# Fitting a nanobody to a tetratricopeptide repeat protein

An aspartate in a loop stands out at this site on a bacterial tetratricopeptide repeat protein, offering hydrogen bonds beside a largely helical surface.

Target: MLITVYTALGQHDAAQRAAKTTLERCEKILAQDSHNGSALGHASVALAALGEGERAKERMERALLVDSDNITMRYNFACNLANYLHDKDAALEMLRPAFDQMGAGLVHHARIDPDLAPIRDDPRFQEMLRNAEQRLGGSD

Starting nanobody: QVQLVESGGGLVQAGGSLRLSCAASGSIFSPVRVGWYRQAPGKQRELVAAIPLMSGTTYADSVKGRFTLSRDNAKNTVYLQMNSLKPEDTAVYYCNVIADDEYWGQGTQVTVSS

Backbone model:
């Protein structure tokens, strides 16, 4: 997604323009299909990048009503909550159900993912990570 | 089920360029990390380039400035643009995707002649 690419490059004006363009496209889709989970998800990222945190969270909640068991959607929302909205508590709660279902490759990635750096040292994250590792191949 | 199809490998003279492609087949995928690895004969598989969702692209030191990872979301395709190729770049190149789990392509051969 161009919003996150420009943000990572430090190109904030480009990230803002990409966010406005993305949000405009998503709002057109949502006007015709108000339960479109993909459009809700992309709109939430755009709103977060524009600093509209309450609107971003509202879109996330609606997206999860459509597809509550989507592992990668929850993972991506947790990254956005932690990095754009600086909301560690919300990020951890978003991520918790995904940890119950992650495959081994995603668990291993989550351990080192720079996109989760804001919550990596939190004891709650470390506990979720340990529990997932035990579920997938723990000693017993 | 996610299937990854690589293309764009081949034989090229030193100093030349190649563009590798990795397309996800089946459903639209929303990976949390995409990347390319390579394995030369007798060596371990090594990271070439990877991009997570929000952070910048990571490149192996040996390819920085010469290789560029990019993504076309409309085509569900990831590209590796390889410029200023050297014989040391000769390897099998593998696409790697992290989504709900980890997925690998079957590999595409790149051979760089002197």

That aspartate is target D115, and it bonds to L53, M54 and S55 in the binder's CDR2 loop. Numbering runs sequentially along each chain, without an antibody scheme. All structures and changes in binding here come from computation, not measurement. Each round makes replacements in the template, the best design so far.

## Round 1

The S30F+P31A+D100N variant is a keeper, predicted to bind better. In CDR1, S30 only grazes target T72 and N76, whereas F30 lies against both, plus G41, M73 and F77. A31, like the proline, makes no lasting contact, and N100 preserves the aspartate's contacts in CDR3. Burying the new ring plausibly explains the gain, though it is not tested alone. All three replacements enter the template.

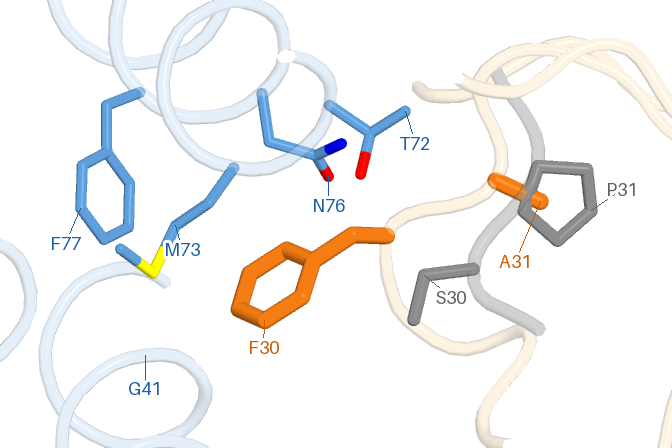
S30F+P31A near target G41, T72, M73, N76 and F77, with old side chains gray, new ones orange and target residues blue. Only one of the repeated predictions is pictured each time, with dashes for its possible hydrogen bonds; some don't hold up in repeat predictions, and the text doesn't count them.

## Round 2

After N100W+E102H, the binder is expected to bind far more loosely. In the template, N100 touches target I71 and bonds backbone to backbone with target G103, while E102 skims target G105. Tryptophan may be too bulky here, but the variant has no reliable modelled placement to show it.

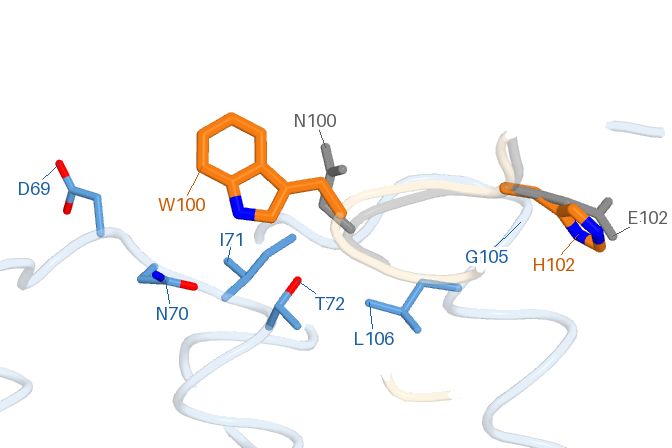
N100W+E102H near target I71, T72, G105 and L106.

## Round 3

F30V+L53T+D101T renders the binder, by prediction, much weaker than the template. The complex cannot be modelled with confidence. Valine may be too small to cover the phenylalanine's patch, and threonine may fail to reproduce D101's hydrogen bond to the backbone of target G105.

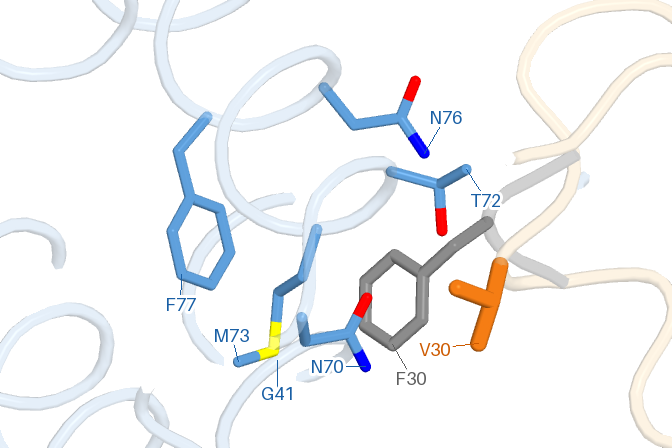
F30V near target G41, T72, M73, N76 and F77.

## Round 4

Introduce L53K+A99D+E102N and what you get is a steep decline in predicted binding. L53 rests on target N76 and C79, and A99 brushes target T72 and L106. Burying charges at either spot could be costly, although no dependable structure shows the new contacts.

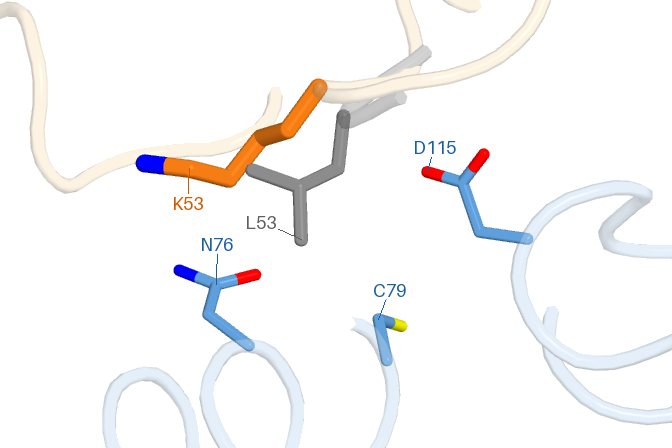
L53K near target N76, C79 and D115.

## Round 5

F29Y+F30N+M54A seems to hurt modelled binding badly. Position 29 gives up target M1, H42 and V45 for a glancing touch on S38. N30 makes backbone hydrogen bonds with target T72 and N76 but loses the ring's packing, and A54 no longer reaches target C79. The new bonds apparently cannot repay the lost nonpolar contact.

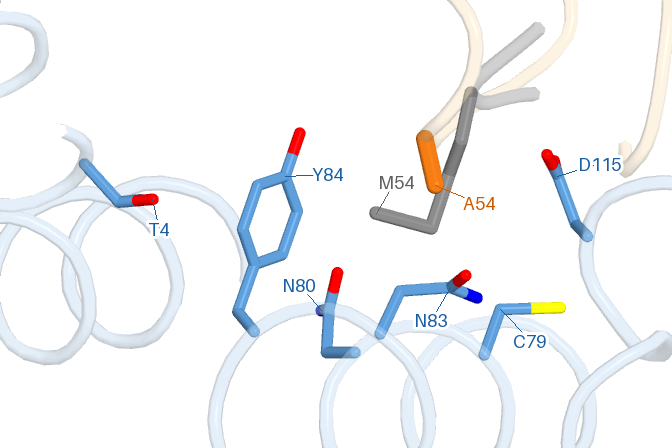
M54A near target C79, N83, Y84 and D115.

## Round 6

The F30N+M54A+S55R variant is dropped, with far worse predicted binding. R55 exchanges the serine's hydrogen bonds to target D115 for a salt bridge, while N30 and A54 again shed packing. A well-matched charge pair thus fails to rescue a design lacking the F30 ring.

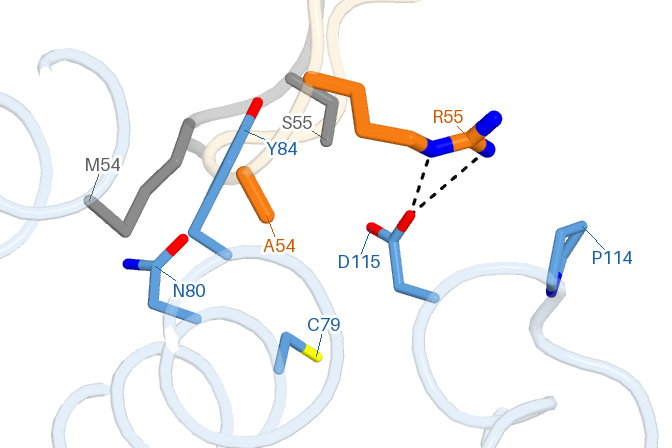
M54A+S55R near target Y84, P114 and D115, with the old binder laid onto the new pose.

## Round 7

After V32G+A99L+D101E, the binder is computed to hold much more loosely. V32 in CDR1 normally nestles against target Y75, L106 and H109, and glycine has no side chain to offer them. Both CDR3 replacements add length. With the variant's placement uncertain, these effects cannot be separated.

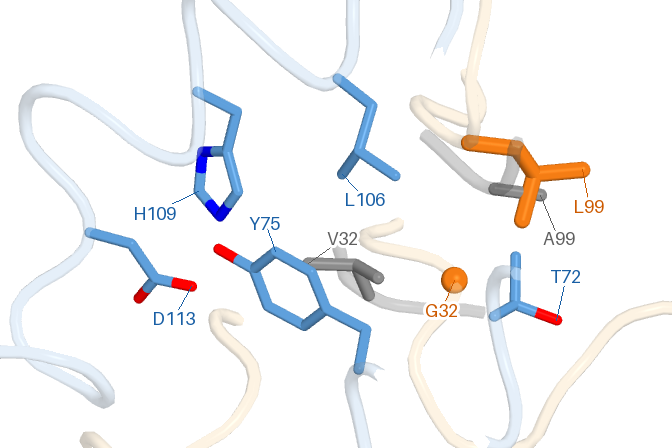
V32G+A99L near target T72, Y75, L106 and H109, with the variant laid onto the earlier design's pose.

## Round 8

F30Y+N100H+D101N is predicted to leave the binder far less potent than the template. Y30 retains target T72, M73 and N76 but loses G41 and F77, suggesting that its hydroxyl fits poorly. H100 keeps the existing contacts. Neutral N101 loses the bond to target G105, perhaps because an amide is a weaker acceptor than a carboxylate.

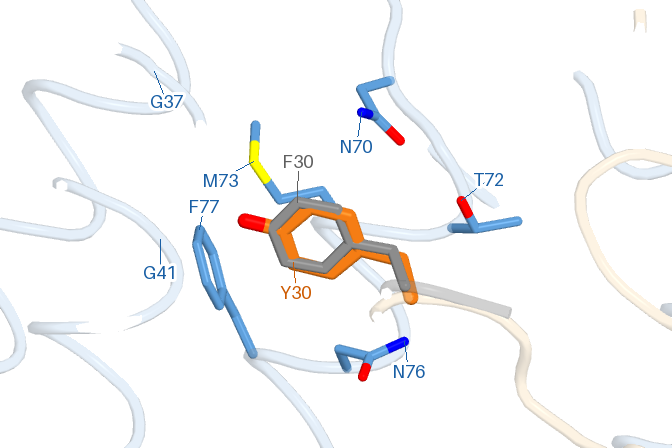
F30Y near target G41, T72, M73, N76 and F77.

## Round 9

Introduce P52Y+L53T and you get an improvement in computed binding. P52 hardly reaches target D115, whereas Y52 leans on target H109 and P114, rings well suited to an aromatic partner. T53 keeps the backbone bonds to target T4 and D115 but gives up the leucine's packing, and binder V32 loses target H109. The tyrosine probably outweighs these losses. Both replacements join the template.

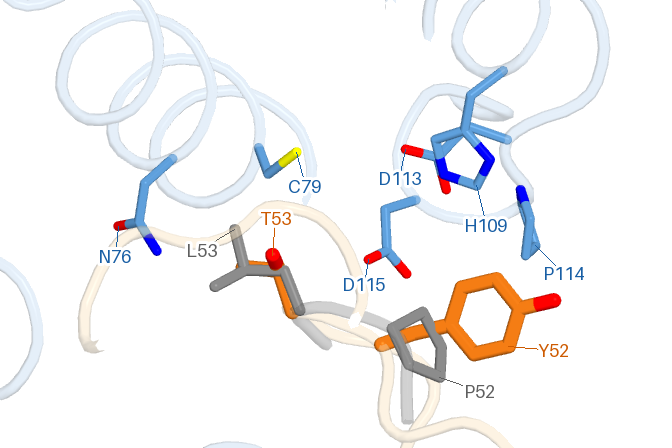
P52Y+L53T near target N76, C79, H109, P114 and D115.

## Round 10

R33Y+M54A appears to harm predicted binding. Y33 touches target H109 as the arginine does, while A54 loses target Y84. Binder F30 also trades some packing for backbone bonds, and S55 leaves target P114. The contacts do not single out either replacement.

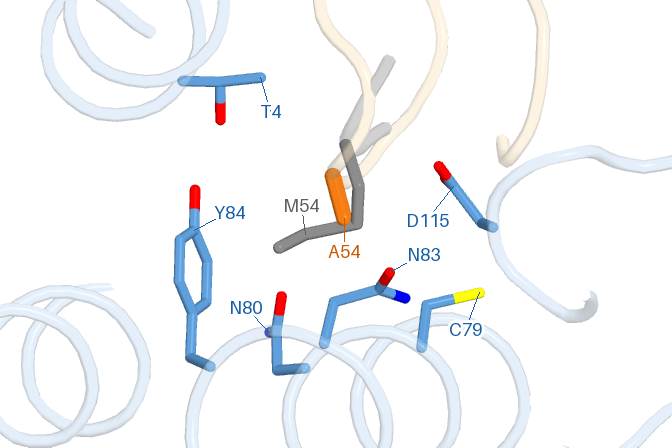
M54A beside target C79, N83, Y84 and D115.

## Round 11

The T53V+D101Y+E102D variant is discarded, as it is expected to bind far worse. V53 preserves the backbone bonds and adds contact with target N76. In CDR3, however, Y101 finds no stable partner, D102 scarcely reaches target G105, and N100 loses its bond to target G103. Loosening of this loop is the likelier cause.

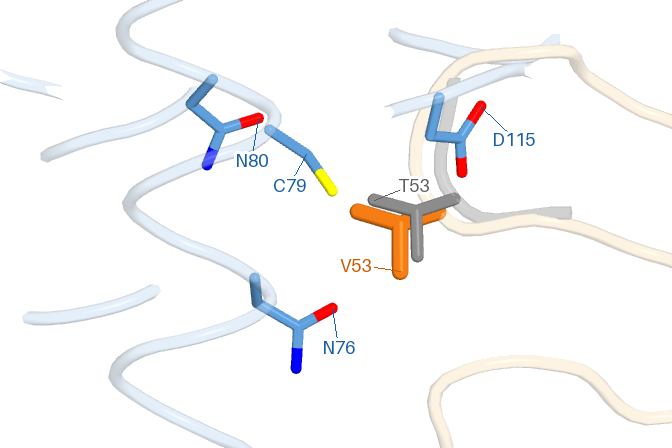
T53V near target N76, C79, N80 and D115.

## Round 12

After V32F+A99V+N100P, predicted binding is much looser, and no trustworthy complex emerges. Proline lacks a backbone NH and restricts the loop, which could break position 100's bond to target G103. Phenylalanine may also crowd target Y75 and L106, where valine fits.

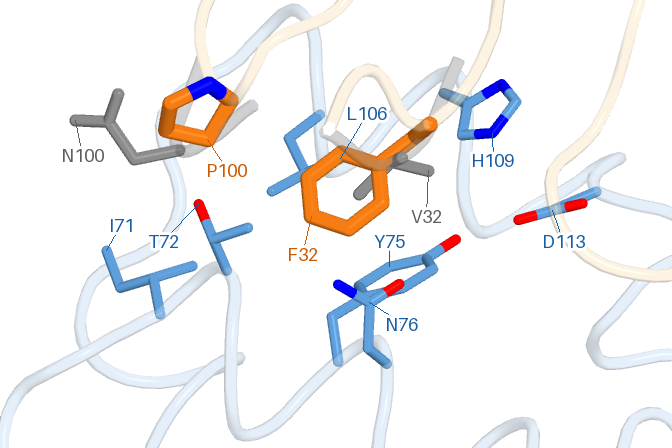
V32F+N100P near target I71, Y75, L106 and H109.

## Round 13

T53Y+A99L+N100L makes the modelled binder less potent than the template. Y53 settles against target N76, C79 and N80 and bonds to N80, but loses the backbone bond to target T4. Both leucines reproduce their predecessors' contacts. Since the interface mostly gains contact, the reason for the decline is unclear.

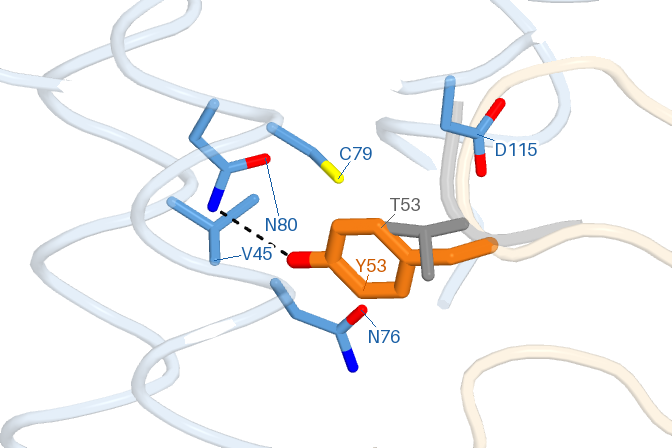
T53Y near target N76, C79, N80 and D115.

## Round 14

Introduce F29L+V32L+Y52M and the result is a large fall in expected binding. L29 moves from target M1 and H42 to S38, and L32 adds target H109. M52 loses the tyrosine's hold on target H109 and P114, while binder R33, T53 and S55 also lose contacts. A flexible chain may support this region less well than a ring.

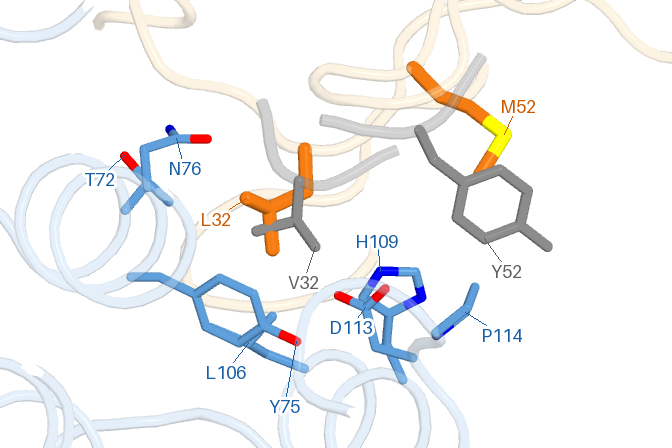
V32L+Y52M near target Y75, L106, H109 and P114.

## Round 15

G56P+D101E seems to damage computed binding severely. P56, like the glycine, only skims target A8. E101 loses target G103 and G105, and the neighbouring N100 loses its backbone bond. Because glutamate keeps the charge, side-chain length probably matters at 101, although proline may also strain CDR2.

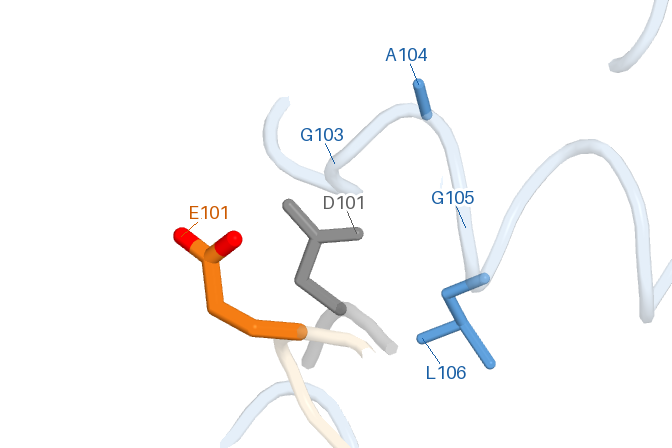
D101E near target G103, A104, G105 and L106.

## Round 16

The M54A+E102A variant brings no predicted gain or loss, so the template stays. A54 keeps target N83 and the backbone bond to target D115, and A102 still touches target G105. Binder T53 loses its bond to target T4 but picks up target N76 and C79, perhaps compensating for the missing methionine.

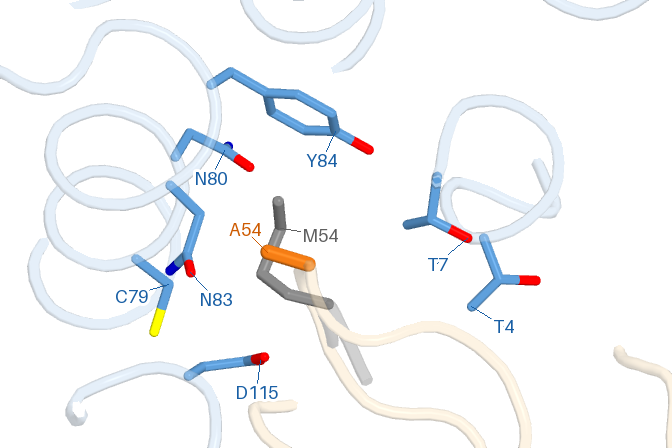
M54A near target T4, C79, N83, Y84 and D115.

## Round 17

After A99L+E102A, the binder is predicted to bind more loosely. L99 presses on target T72, which alanine merely brushes, and A102 retains target G105. Since E102A is tolerated in round 16, suspicion falls on the leucine, though the contacts reveal no clear defect.

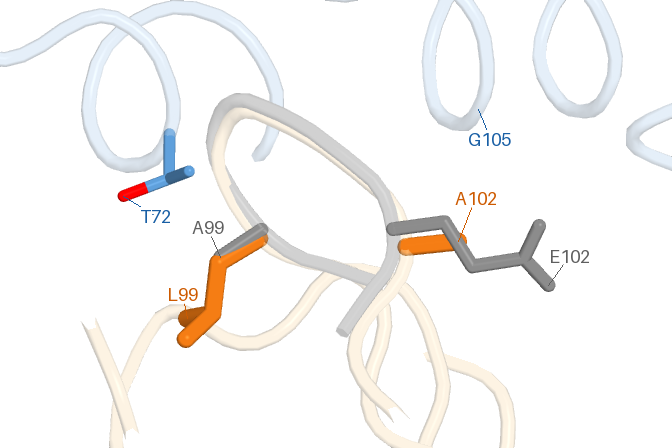
A99L+E102A near target T72 and G105.

## Round 18

V32N+G56A is expected to render the binder far weaker than the template. N32 keeps target Y75 but loses L106, while A56 gains firmer contact with target A8. A polar amide is plausibly a poor substitute for valine on this nonpolar patch, though the lost glycine could also contribute.

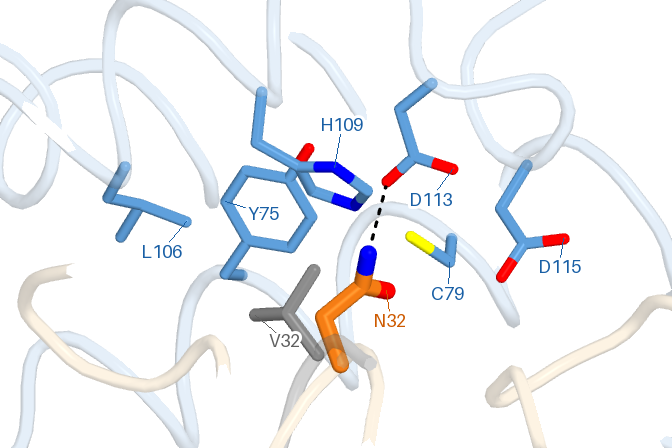
V32N near target Y75, L106 and H109.

## What this target wants

The best design overall comes from round 9 and carries S30F+P31A+P52Y+L53T+D100N. It is predicted to bind better than the starting nanobody, with a confidently modelled interface.

Final nanobody: QVQLVESGGGLVQAGGSLRLSCAASGSIFFAVRVGWYRQAPGKQRELVAAIYTMSGTTYADSVKGRFTLSRDNAKNTVYLQMNSLKPEDTAVYYCNVIANDEYWGQGTQVTVSS

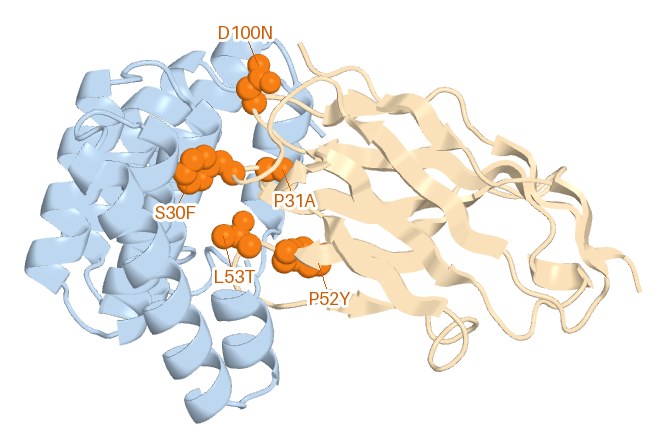
The whole final complex, with the target pale blue, the binder pale orange and side chains that differ from the start as orange spheres.

Because replacements always come in groups, preferences at single positions are inferences. In CDR1, the predictions favor phenylalanine at 30, against target G41, M73 and F77, and compact, nonpolar valine at 32, against target Y75 and L106. Binder F29 and R33 supply flanking contacts.

In CDR2, they favor an aromatic ring at 52 for target H109 and P114, with positions 53 to 55 hydrogen-bonding through the backbone to target D115. Threonine suffices at 53, and the methionine at 54 can be spared in at least one setting.

In CDR3, they favor a small residue at 99, an intact backbone bond from 100 to target G103, and aspartate at 101 for the backbone of target G105. Every variant that replaces binder F30, V32 or D101 is predicted to bind far worse, even with close relatives such as tyrosine, leucine or glutamate. The predictions therefore argue against altering those residues, enlarging position 99, or trading fitted nonpolar packing for extra polar bonds.